A largely nonpolar protein surface poses a chemical problem: a binder must shield exposed hydrocarbon from water without stranding the polar groups beside it. Here that surface belongs to a Cyanovirin-N domain-containing protein from Nectriaceae, and the binder is an 87-residue helical minibinder. Every structure and binding outcome below is computed, not measured.

Target sequence: MKFFAALSLFAVSAIAADWGQSCDDEVLDNTTGILTAQCNNGDGKGTFVDAELDLYGCLKYTSSKISAPGGDGTFGDVCKDCSVYRLDDAIYGVLGVTRPWISCTCDGATEPVTLNLDITSITNVYGVLVCSR

Starting binder: QVVRMRVSPRSLESAIEVMRALARVDDPEAREAAREILRMLEELRREGVVEPSPDFKWYAIVLLDYVEEKDDEEAILTLQAIARVLL

A model of the two together, with the target as the first chain:
């Protein structure tokens, strides 16, 4: 969590705030829609804790797109066979930065529908994954 | 560890020119990061090899944040190419 322990005036990297940069080992149970991960709890000691999120309760499928937040409990009815995985960041990937993505087969779509979960309202709040805030 | 020059001289000169421009920007952290990377590229040009700074990733992150906000596609591509050479 704390990338700049030195007490300098240097800027903190903007990517450090995204939940996929402070959580690891995320796994989606695509039957229940529950996402689990190991998340830094922000205690300044590098402690990682078990975190979980009702991901399908967070996600919305409208206009052939998956988005967060805005879930109404219907996501799992209209999108199936979802998986979560890491892809290189489009800009920072050459430096080893990856971001968590979801891919699903959804009603009315002929190709998998995807979303970058790291650029959403999902956040790691002291080791607790939350959908909006 | 030691990086040998495996990039064309033209590509290296282009990267140096981009880093020189970034070394003059009105952002002190971006200027400093650019000067450090420029130093590495100039050594690579002169010696054909360089041992990259252990802080290279931080310099690259600082500069990528800066140029991405400015939507400077040329600088983004240049920094990515530099990283492929030095990492």
């Amino acid at each position: 969590m704390k990338f700049f322990a030195a007490l300098s005036l240097f800027a903190v990297s903007a990517i450090a705030a995204d939940w996929g940069q402070s959580c690891d080992d995320e796994v989606l149970d695509n039957t229940t829609g529950i996402l689990t991960a190991q998340c830094n709890n922000g205690d300044g000691k590098g402690t990682f804790v078990d975190a979980e999120l009702d991901l399908y309760g967070c996600l919305k499928y409208t206009s052939s797109k998956i988005s967060a937040p805005g879930g109404d409990g219907t996501f799992g009815d209209v999108c199936k066979d979802c998986s979560v995985y890491r892809l290189d960041d489009a800009i920072y990937g050459v430096l080893g930065v990856t971001r968590p993505w979801i891919s699903c087969t959804c009603d009315g779509a002929t190709e998998p529908v995807t979303l970058n979960l790291d650029i959403t309202s999902i956040t790691n709040v002291y080791g607790v994954l939350v959908c909006s805030r | 560890q030691v990086v040998r020059m495996r990039v064309s001289p033209r590509s290296l000169e282009s990267a140096i020119e981009v880093m020189r421009a970034l070394a003059r920007v009105d952002d002190p952290e971006a200027r400093e990061a650019a000067r450090e990377i420029l130093r590495m590229l100039e050594e690579l040009r002169r010696e054909g090899v360089v041992e990259p700074s252990p802080d290279f990733k931080w310099y690259a992150i600082v500069l990528l944040d800066y140029v991405e906000e400015k939507d400077d596609e040329e600088a983004i591509l240049t920094l990515q190419a530099i990283a492929r050479v030095l990492l």

The starting design, our first lead, sets its third and fourth helices against target residues A90, I91, Y92, V94 and L95.

## Mutant 1: E29R+I61F+E68R

Binder E29, in helix 2, grazes target L9. In helix 3, I61 contacts target L95 and E68 contacts target I91. Carrying these replacements, the binder is greatly improved in predicted binding and becomes the current lead.

R29 meets target V12, while F61 spans target S13, Y92 and L95. R68 keeps target I91 and both touches and hydrogen-bonds to Y92. Broader coverage probably helps, though the credit cannot be divided.

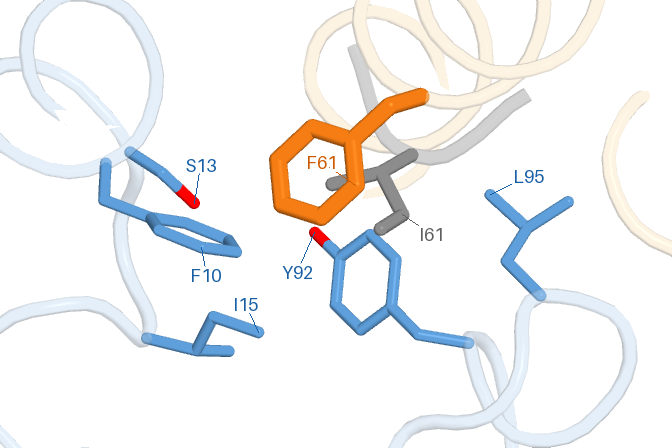
I61F near target F10, S13, I15, Y92 and L95, with the old side chain gray, the new one orange and target residues blue. Each close-up shows one of several predicted models, with close polar atoms joined by dashes; some don't hold up in repeat predictions, and the text doesn't count them.

## Mutant 2: D55W+W58F+R84Y

Binder loop residue D55 touches target K2, W58 in helix 3 covers target F4 and L9, and R84 in helix 4 brushes target V94. Following these replacements, the binder is predicted to bind far more weakly.

No reliable complex emerges, so new contacts cannot be read. Exchanging two charged residues for bulky rings may be responsible.

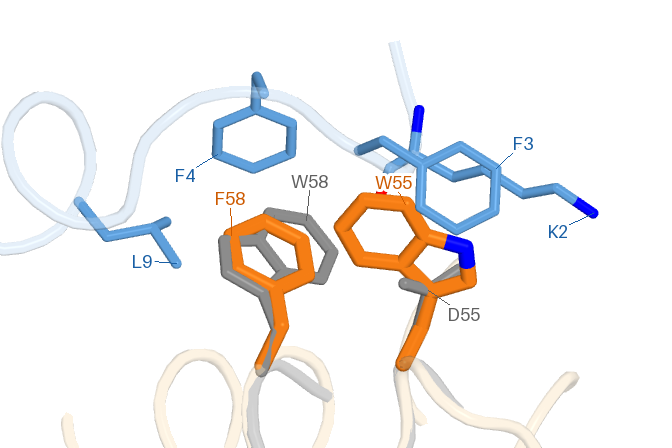
W58F and D55W, superposed on the lead's pose, near target K2, F3, F4 and L9.

## Mutant 3: R29K+D55E+L64A

Binder R29 contacts target V12, D55 contacts target K2, and L64 in helix 3 sits among target I91, Y92 and L95. With these replacements, modelled binding comes out much weaker than for the current lead.

The binder's placement is uncertain. The first two replacements conserve charge, so suspicion falls on alanine, which could leave a hydrophobic cavity.

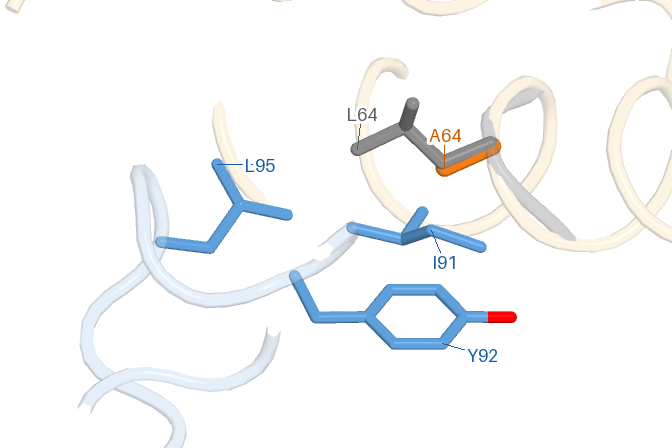
L64A, overlaid on the lead's pose, beside target I91, Y92 and L95.

## Mutant 4: A60M+A83V

Binder A60 in helix 3 touches target L95, and A83 in helix 4 touches target V94. Carrying both replacements, the binder is severely impaired in predicted binding.

No dependable pose is found. Both side chains grow, so crowding by either or both is plausible.

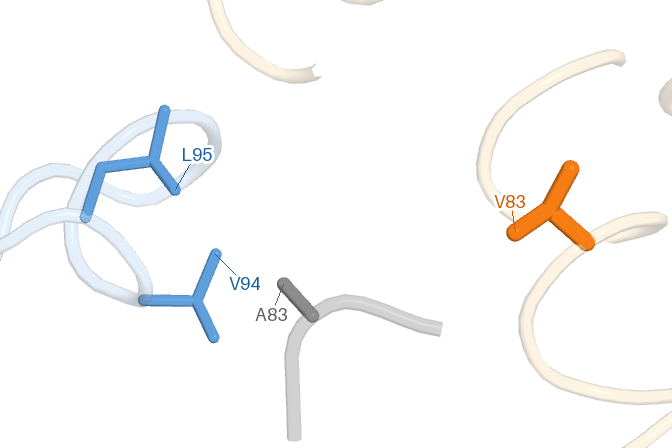
A83V, placed on the lead's pose, beside target V94 and L95.

## Mutant 5: R68D+I76W

Binder R68 engages target I91 and Y92, while I76 in helix 4 just reaches target I91. Following these replacements, expected binding falls sharply.

The complex is unresolved. Aspartate lacks arginine's reach and reverses its charge, and tryptophan may be too large for this edge.

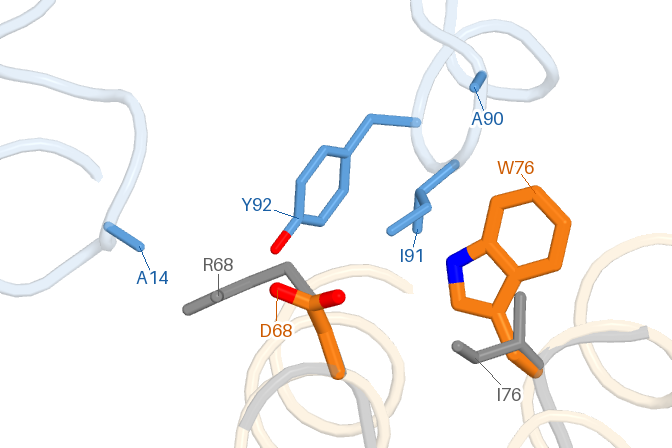
R68D and I76W, superposed on the lead's pose, near target A14, A90, I91 and Y92.

## Mutant 6: A21E+W58D+L64F

Binder A21 in helix 1 has no persistent target contact. W58 covers target F4 and L9, and L64 meets target I91, Y92 and L95. With these replacements, predicted binding comes out stronger, making this the current lead.

E21 remains off the interface. D58 hydrogen-bonds to target S8 and touches F10, and binder D65 gains contact with target S13. F64 adds target V94 to leucine's partners, suggesting that a ring fills this site better, although its effect is not isolated.

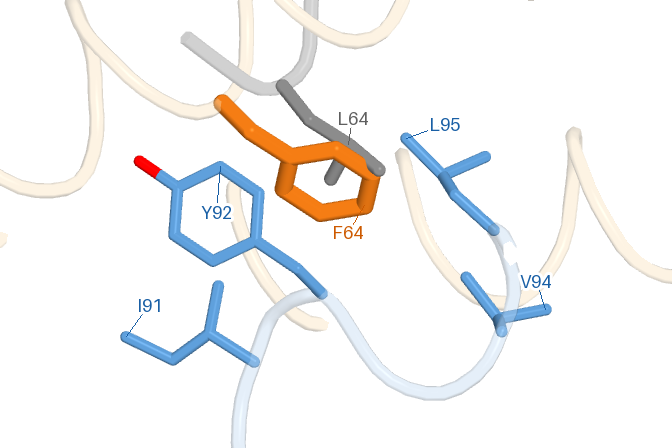
L64F among target I91, Y92, V94 and L95.

## Mutant 7: K57M+D58L+Q80D

Binder K57 in helix 3 lies against target L95 and hydrogen-bonds to its backbone. Q80 in helix 4 bonds to the backbone of target A90 and I91, and D58 engages target S8 and F10. Carrying these replacements, the binder is greatly impaired in modelled binding.

No trustworthy arrangement results. Methionine and aspartate side chains cannot donate hydrogen bonds to backbone carbonyls, and leucine cannot bond to serine, so lost polar anchoring is a likely cause.

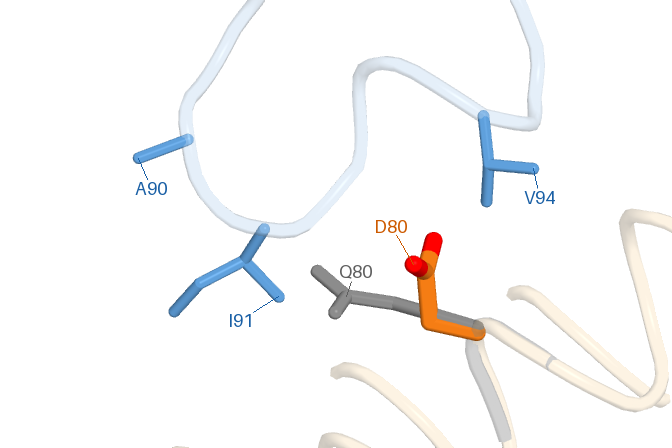
Q80D, overlaid on the lead's pose, near target A90, I91 and V94.

## Mutant 8: Y59K+R68H

Binder Y59 in helix 3 rests on target F10, and R68 engages target I91 and Y92. Following these replacements, the binder is expected to bind much more weakly.

Its position is poorly defined. Lysine gives up an aromatic contact, and histidine may be too short to stand in for arginine.

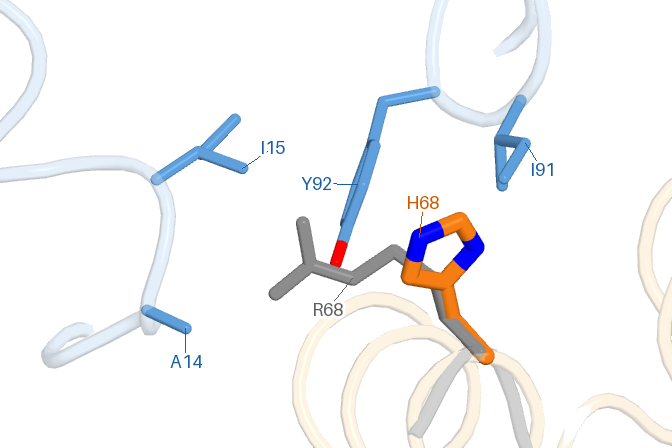
R68H, placed on the lead's pose, near target A14, I15, I91 and Y92.

## Mutant 9: R29H+F64E+R84N

Binder R29 and R84 lightly touch target V12 and V94, respectively, while F64 nests among target I91, Y92, V94 and L95. With these replacements, computed binding comes out far below the current lead's.

No convincing complex forms. Glutamate is the chief suspect, since burying a charge among nonpolar groups is costly.

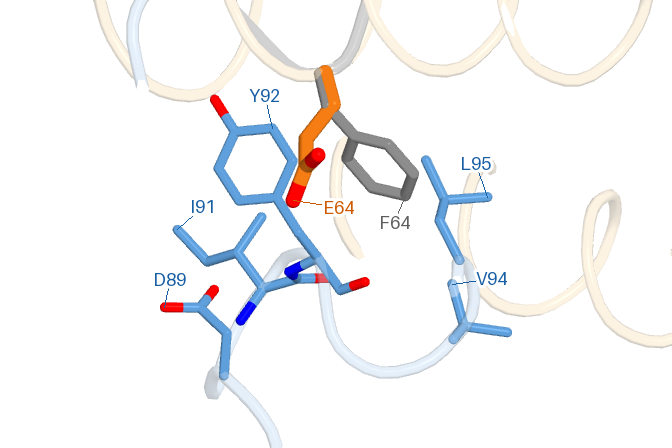
F64E, superposed on the lead's pose, near target D89, I91, Y92, V94 and L95.

## Mutant 10: D58E+F61Q+D65N

Binder D58 engages target S8 and F10, and F61 now covers target S13, Y92, L95 and V97. D65 in helix 3 hydrogen-bonds to target S13, Y92 and the A14 backbone. Carrying these replacements, the binder is heavily impaired in predicted binding.

The pose is indeterminate. Glutamine removes a broad nonpolar face, and asparagine swaps an acceptor oxygen for a donor group, possibly upsetting the hydrogen-bond network.

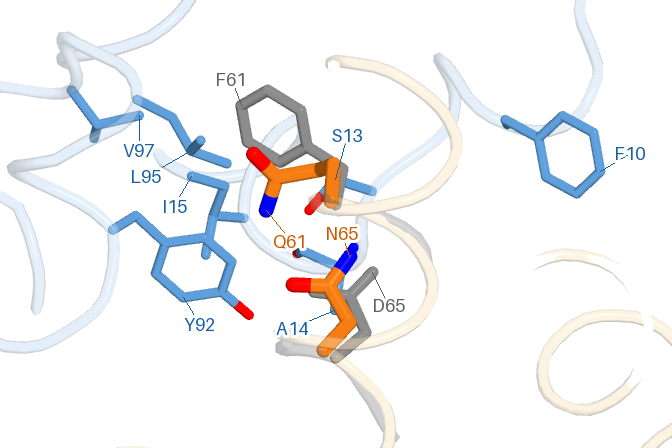
F61Q and D65N, overlaid on the lead's pose, near target F10, S13, A14, I15, Y92, L95 and V97.

## Mutant 11: D58L+D65S

Binder D58 hydrogen-bonds to target S8, and D65 links target S13, A14 and Y92. Following these replacements, modelled binding is far weaker.

The binder finds no clear placement. Leucine offers no side-chain hydrogen bond, and serine probably cannot bridge all of aspartate's partners.

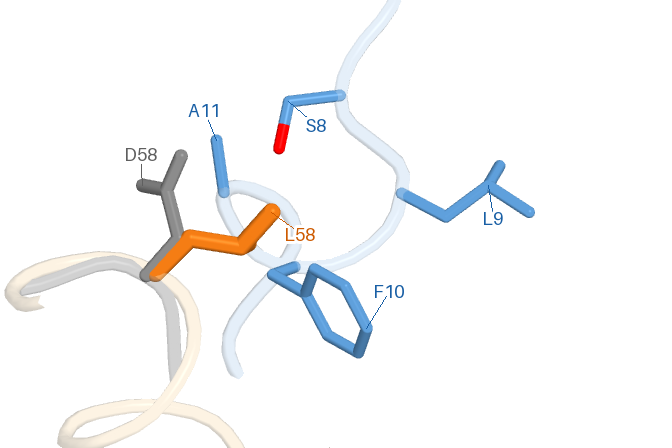
D58L, placed on the lead's pose, near target S8, L9, F10 and A11.

## Mutant 12: D65E+Q80A

Binder D65 bonds to target S13, A14 and Y92, and Q80 to the backbone of target A90 and I91. With these replacements, predicted binding comes out much weaker than the current lead's.

The interface cannot be modelled reliably. Alanine deletes the bonding amide, while glutamate keeps the charge but may overshoot its partners.

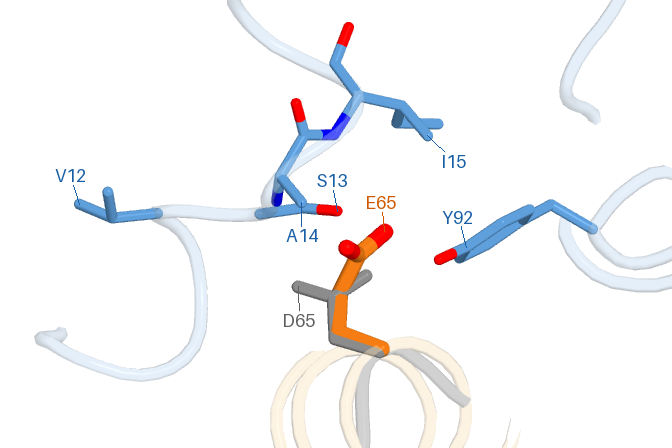
D65E, superposed on the lead's pose, near target V12, S13, A14, I15 and Y92.

## Mutant 13: Y59F+R84Y

Binder Y59 contacts target F10, and R84 skims target V94. Carrying these replacements, the binder is greatly impaired in expected binding.

No credible pose appears, and these modest contacts do not explain so large a loss. R84Y also occurs in mutant 2, which casts some suspicion on it.

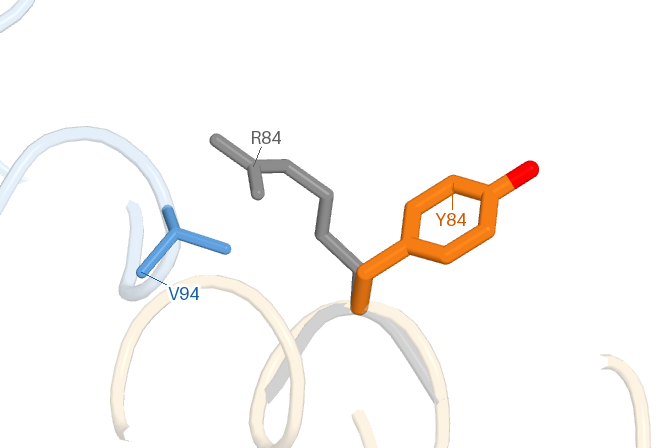
R84Y, overlaid on the lead's pose, beside target V94.

## Mutant 14: S11E+A60M

Binder S11 in helix 1 makes no steady target contact, and A60 touches target L95. Following these replacements, the binder is predicted to bind more strongly and becomes the current lead.

E11 stays off the interface, and M60 still contacts target L95. Binder R84 settles against target V94, while D58 loses its bond to target S8. Flexible methionine may fit the leucine more fully. Its success here points toward A83V as the problem in mutant 4, though the lead has changed since then.

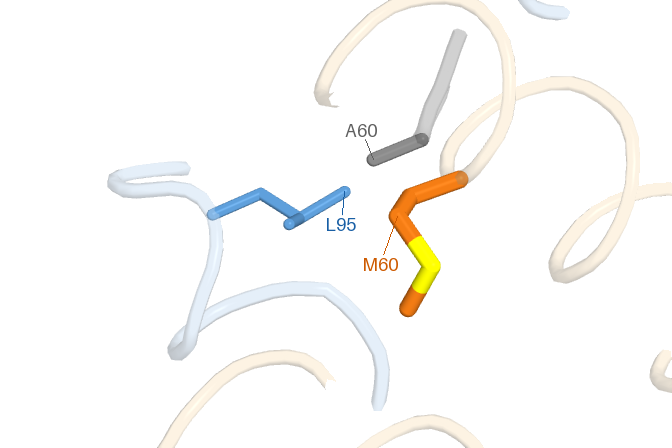
A60M beside target L95.

## Mutant 15: F61Y+F64V

Binder F61 covers target S13, Y92, L95 and V97, and F64 covers target I91, Y92, V94 and L95. With these replacements, computed binding comes out far weaker than for the current lead.

The complex is ill defined. Valine probably underfills the site, and tyrosine may bury an unpartnered hydroxyl.

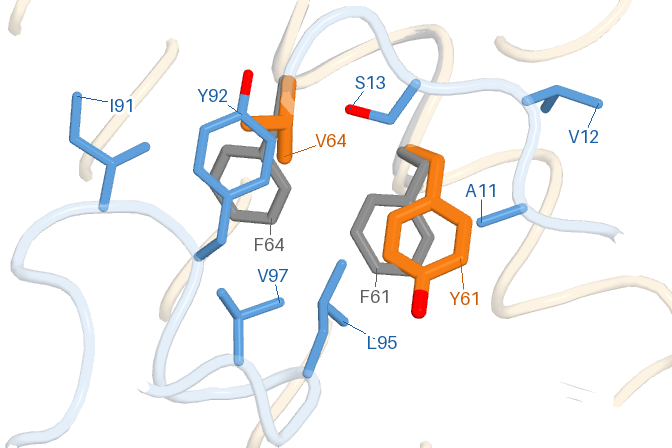
F61Y and F64V, placed on the lead's pose, near target A11, V12, S13, I91, Y92, L95 and V97.

## Mutant 16: F64W+D65E+R84M

Binder F64 occupies the target's hydrophobic cluster, D65 bonds to target S13, A14 and Y92, and R84 contacts target V94. Carrying these replacements, the binder is severely impaired in modelled binding.

No pose can be trusted. Tryptophan may overfill the site, but D65E, shared with mutant 12, could equally be responsible.

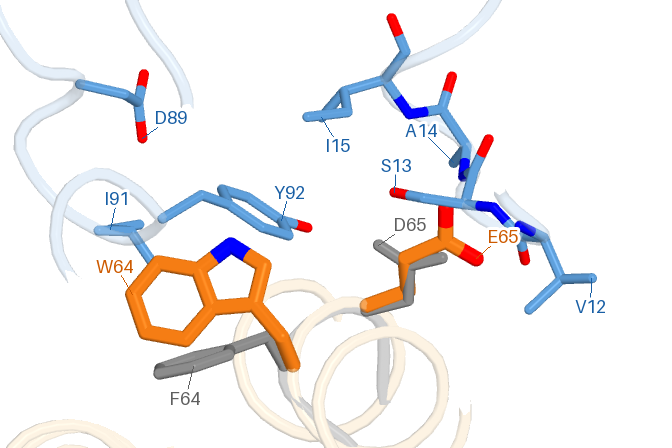
F64W and D65E, superposed on the lead's pose, near target V12, S13, A14, I15, D89, I91 and Y92.

## Mutant 17: D58Q+R84F

Binder D58 now only grazes target F10, and R84 lies against target V94. Following these replacements, the binder is predicted to bind far more weakly.

Its placement is again uncertain, and the contacts offer little explanation. Every mutant replacing R84 fares poorly, although none changes it alone.

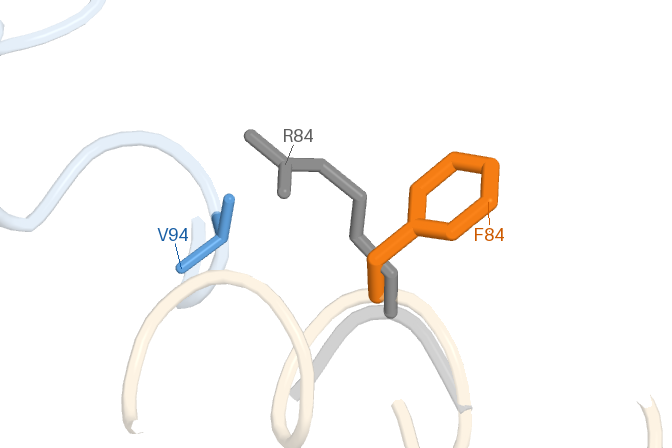
R84F, overlaid on the lead's pose, beside target V94.

## What the predictions favor

Mutant 14 is the best design overall, carrying S11E+A21E+E29R+W58D+A60M+I61F+L64F+E68R. Its predicted binding is far stronger than the starting design's, and its interface is modelled with confidence.

Final binder: QVVRMRVSPRELESAIEVMRELARVDDPRAREAAREILRMLEELRREGVVEPSPDFKDYMFVLFDYVREKDDEEAILTLQAIARVLL

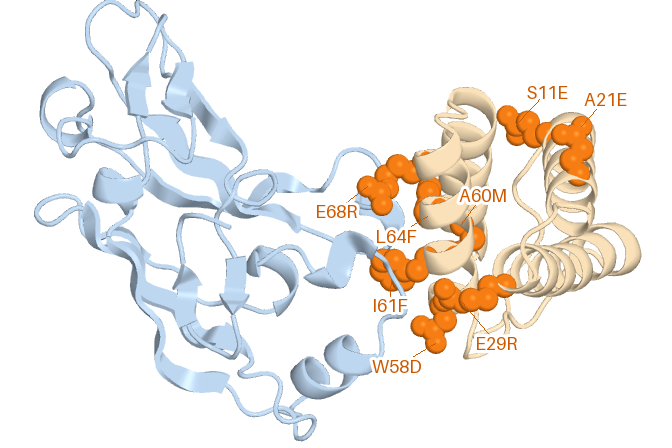
The whole final complex, with the target pale blue, the binder pale orange and side chains that differ from the start as orange spheres.

The predictions favor a nonpolar center over target I91, Y92, V94 and L95: phenylalanine at binder positions 61 and 64, supported by M60, I76, a small A83 and L87. Around it they favor polar side chains of suitable reach. Binder K57 and Q80 hydrogen-bond to the target's backbone, D65 links target S13, A14 and Y92, R68 engages target I91 and Y92, and R84 lies against target V94.

They disfavor small or charged residues at binder position 64, a polar group at 61, altered length or charge at 65, short side chains at 68, lost hydrogen-bond donors at 57 and 80, and aromatic rings at 84. Because every mutant combines replacements, each of these preferences remains an inference.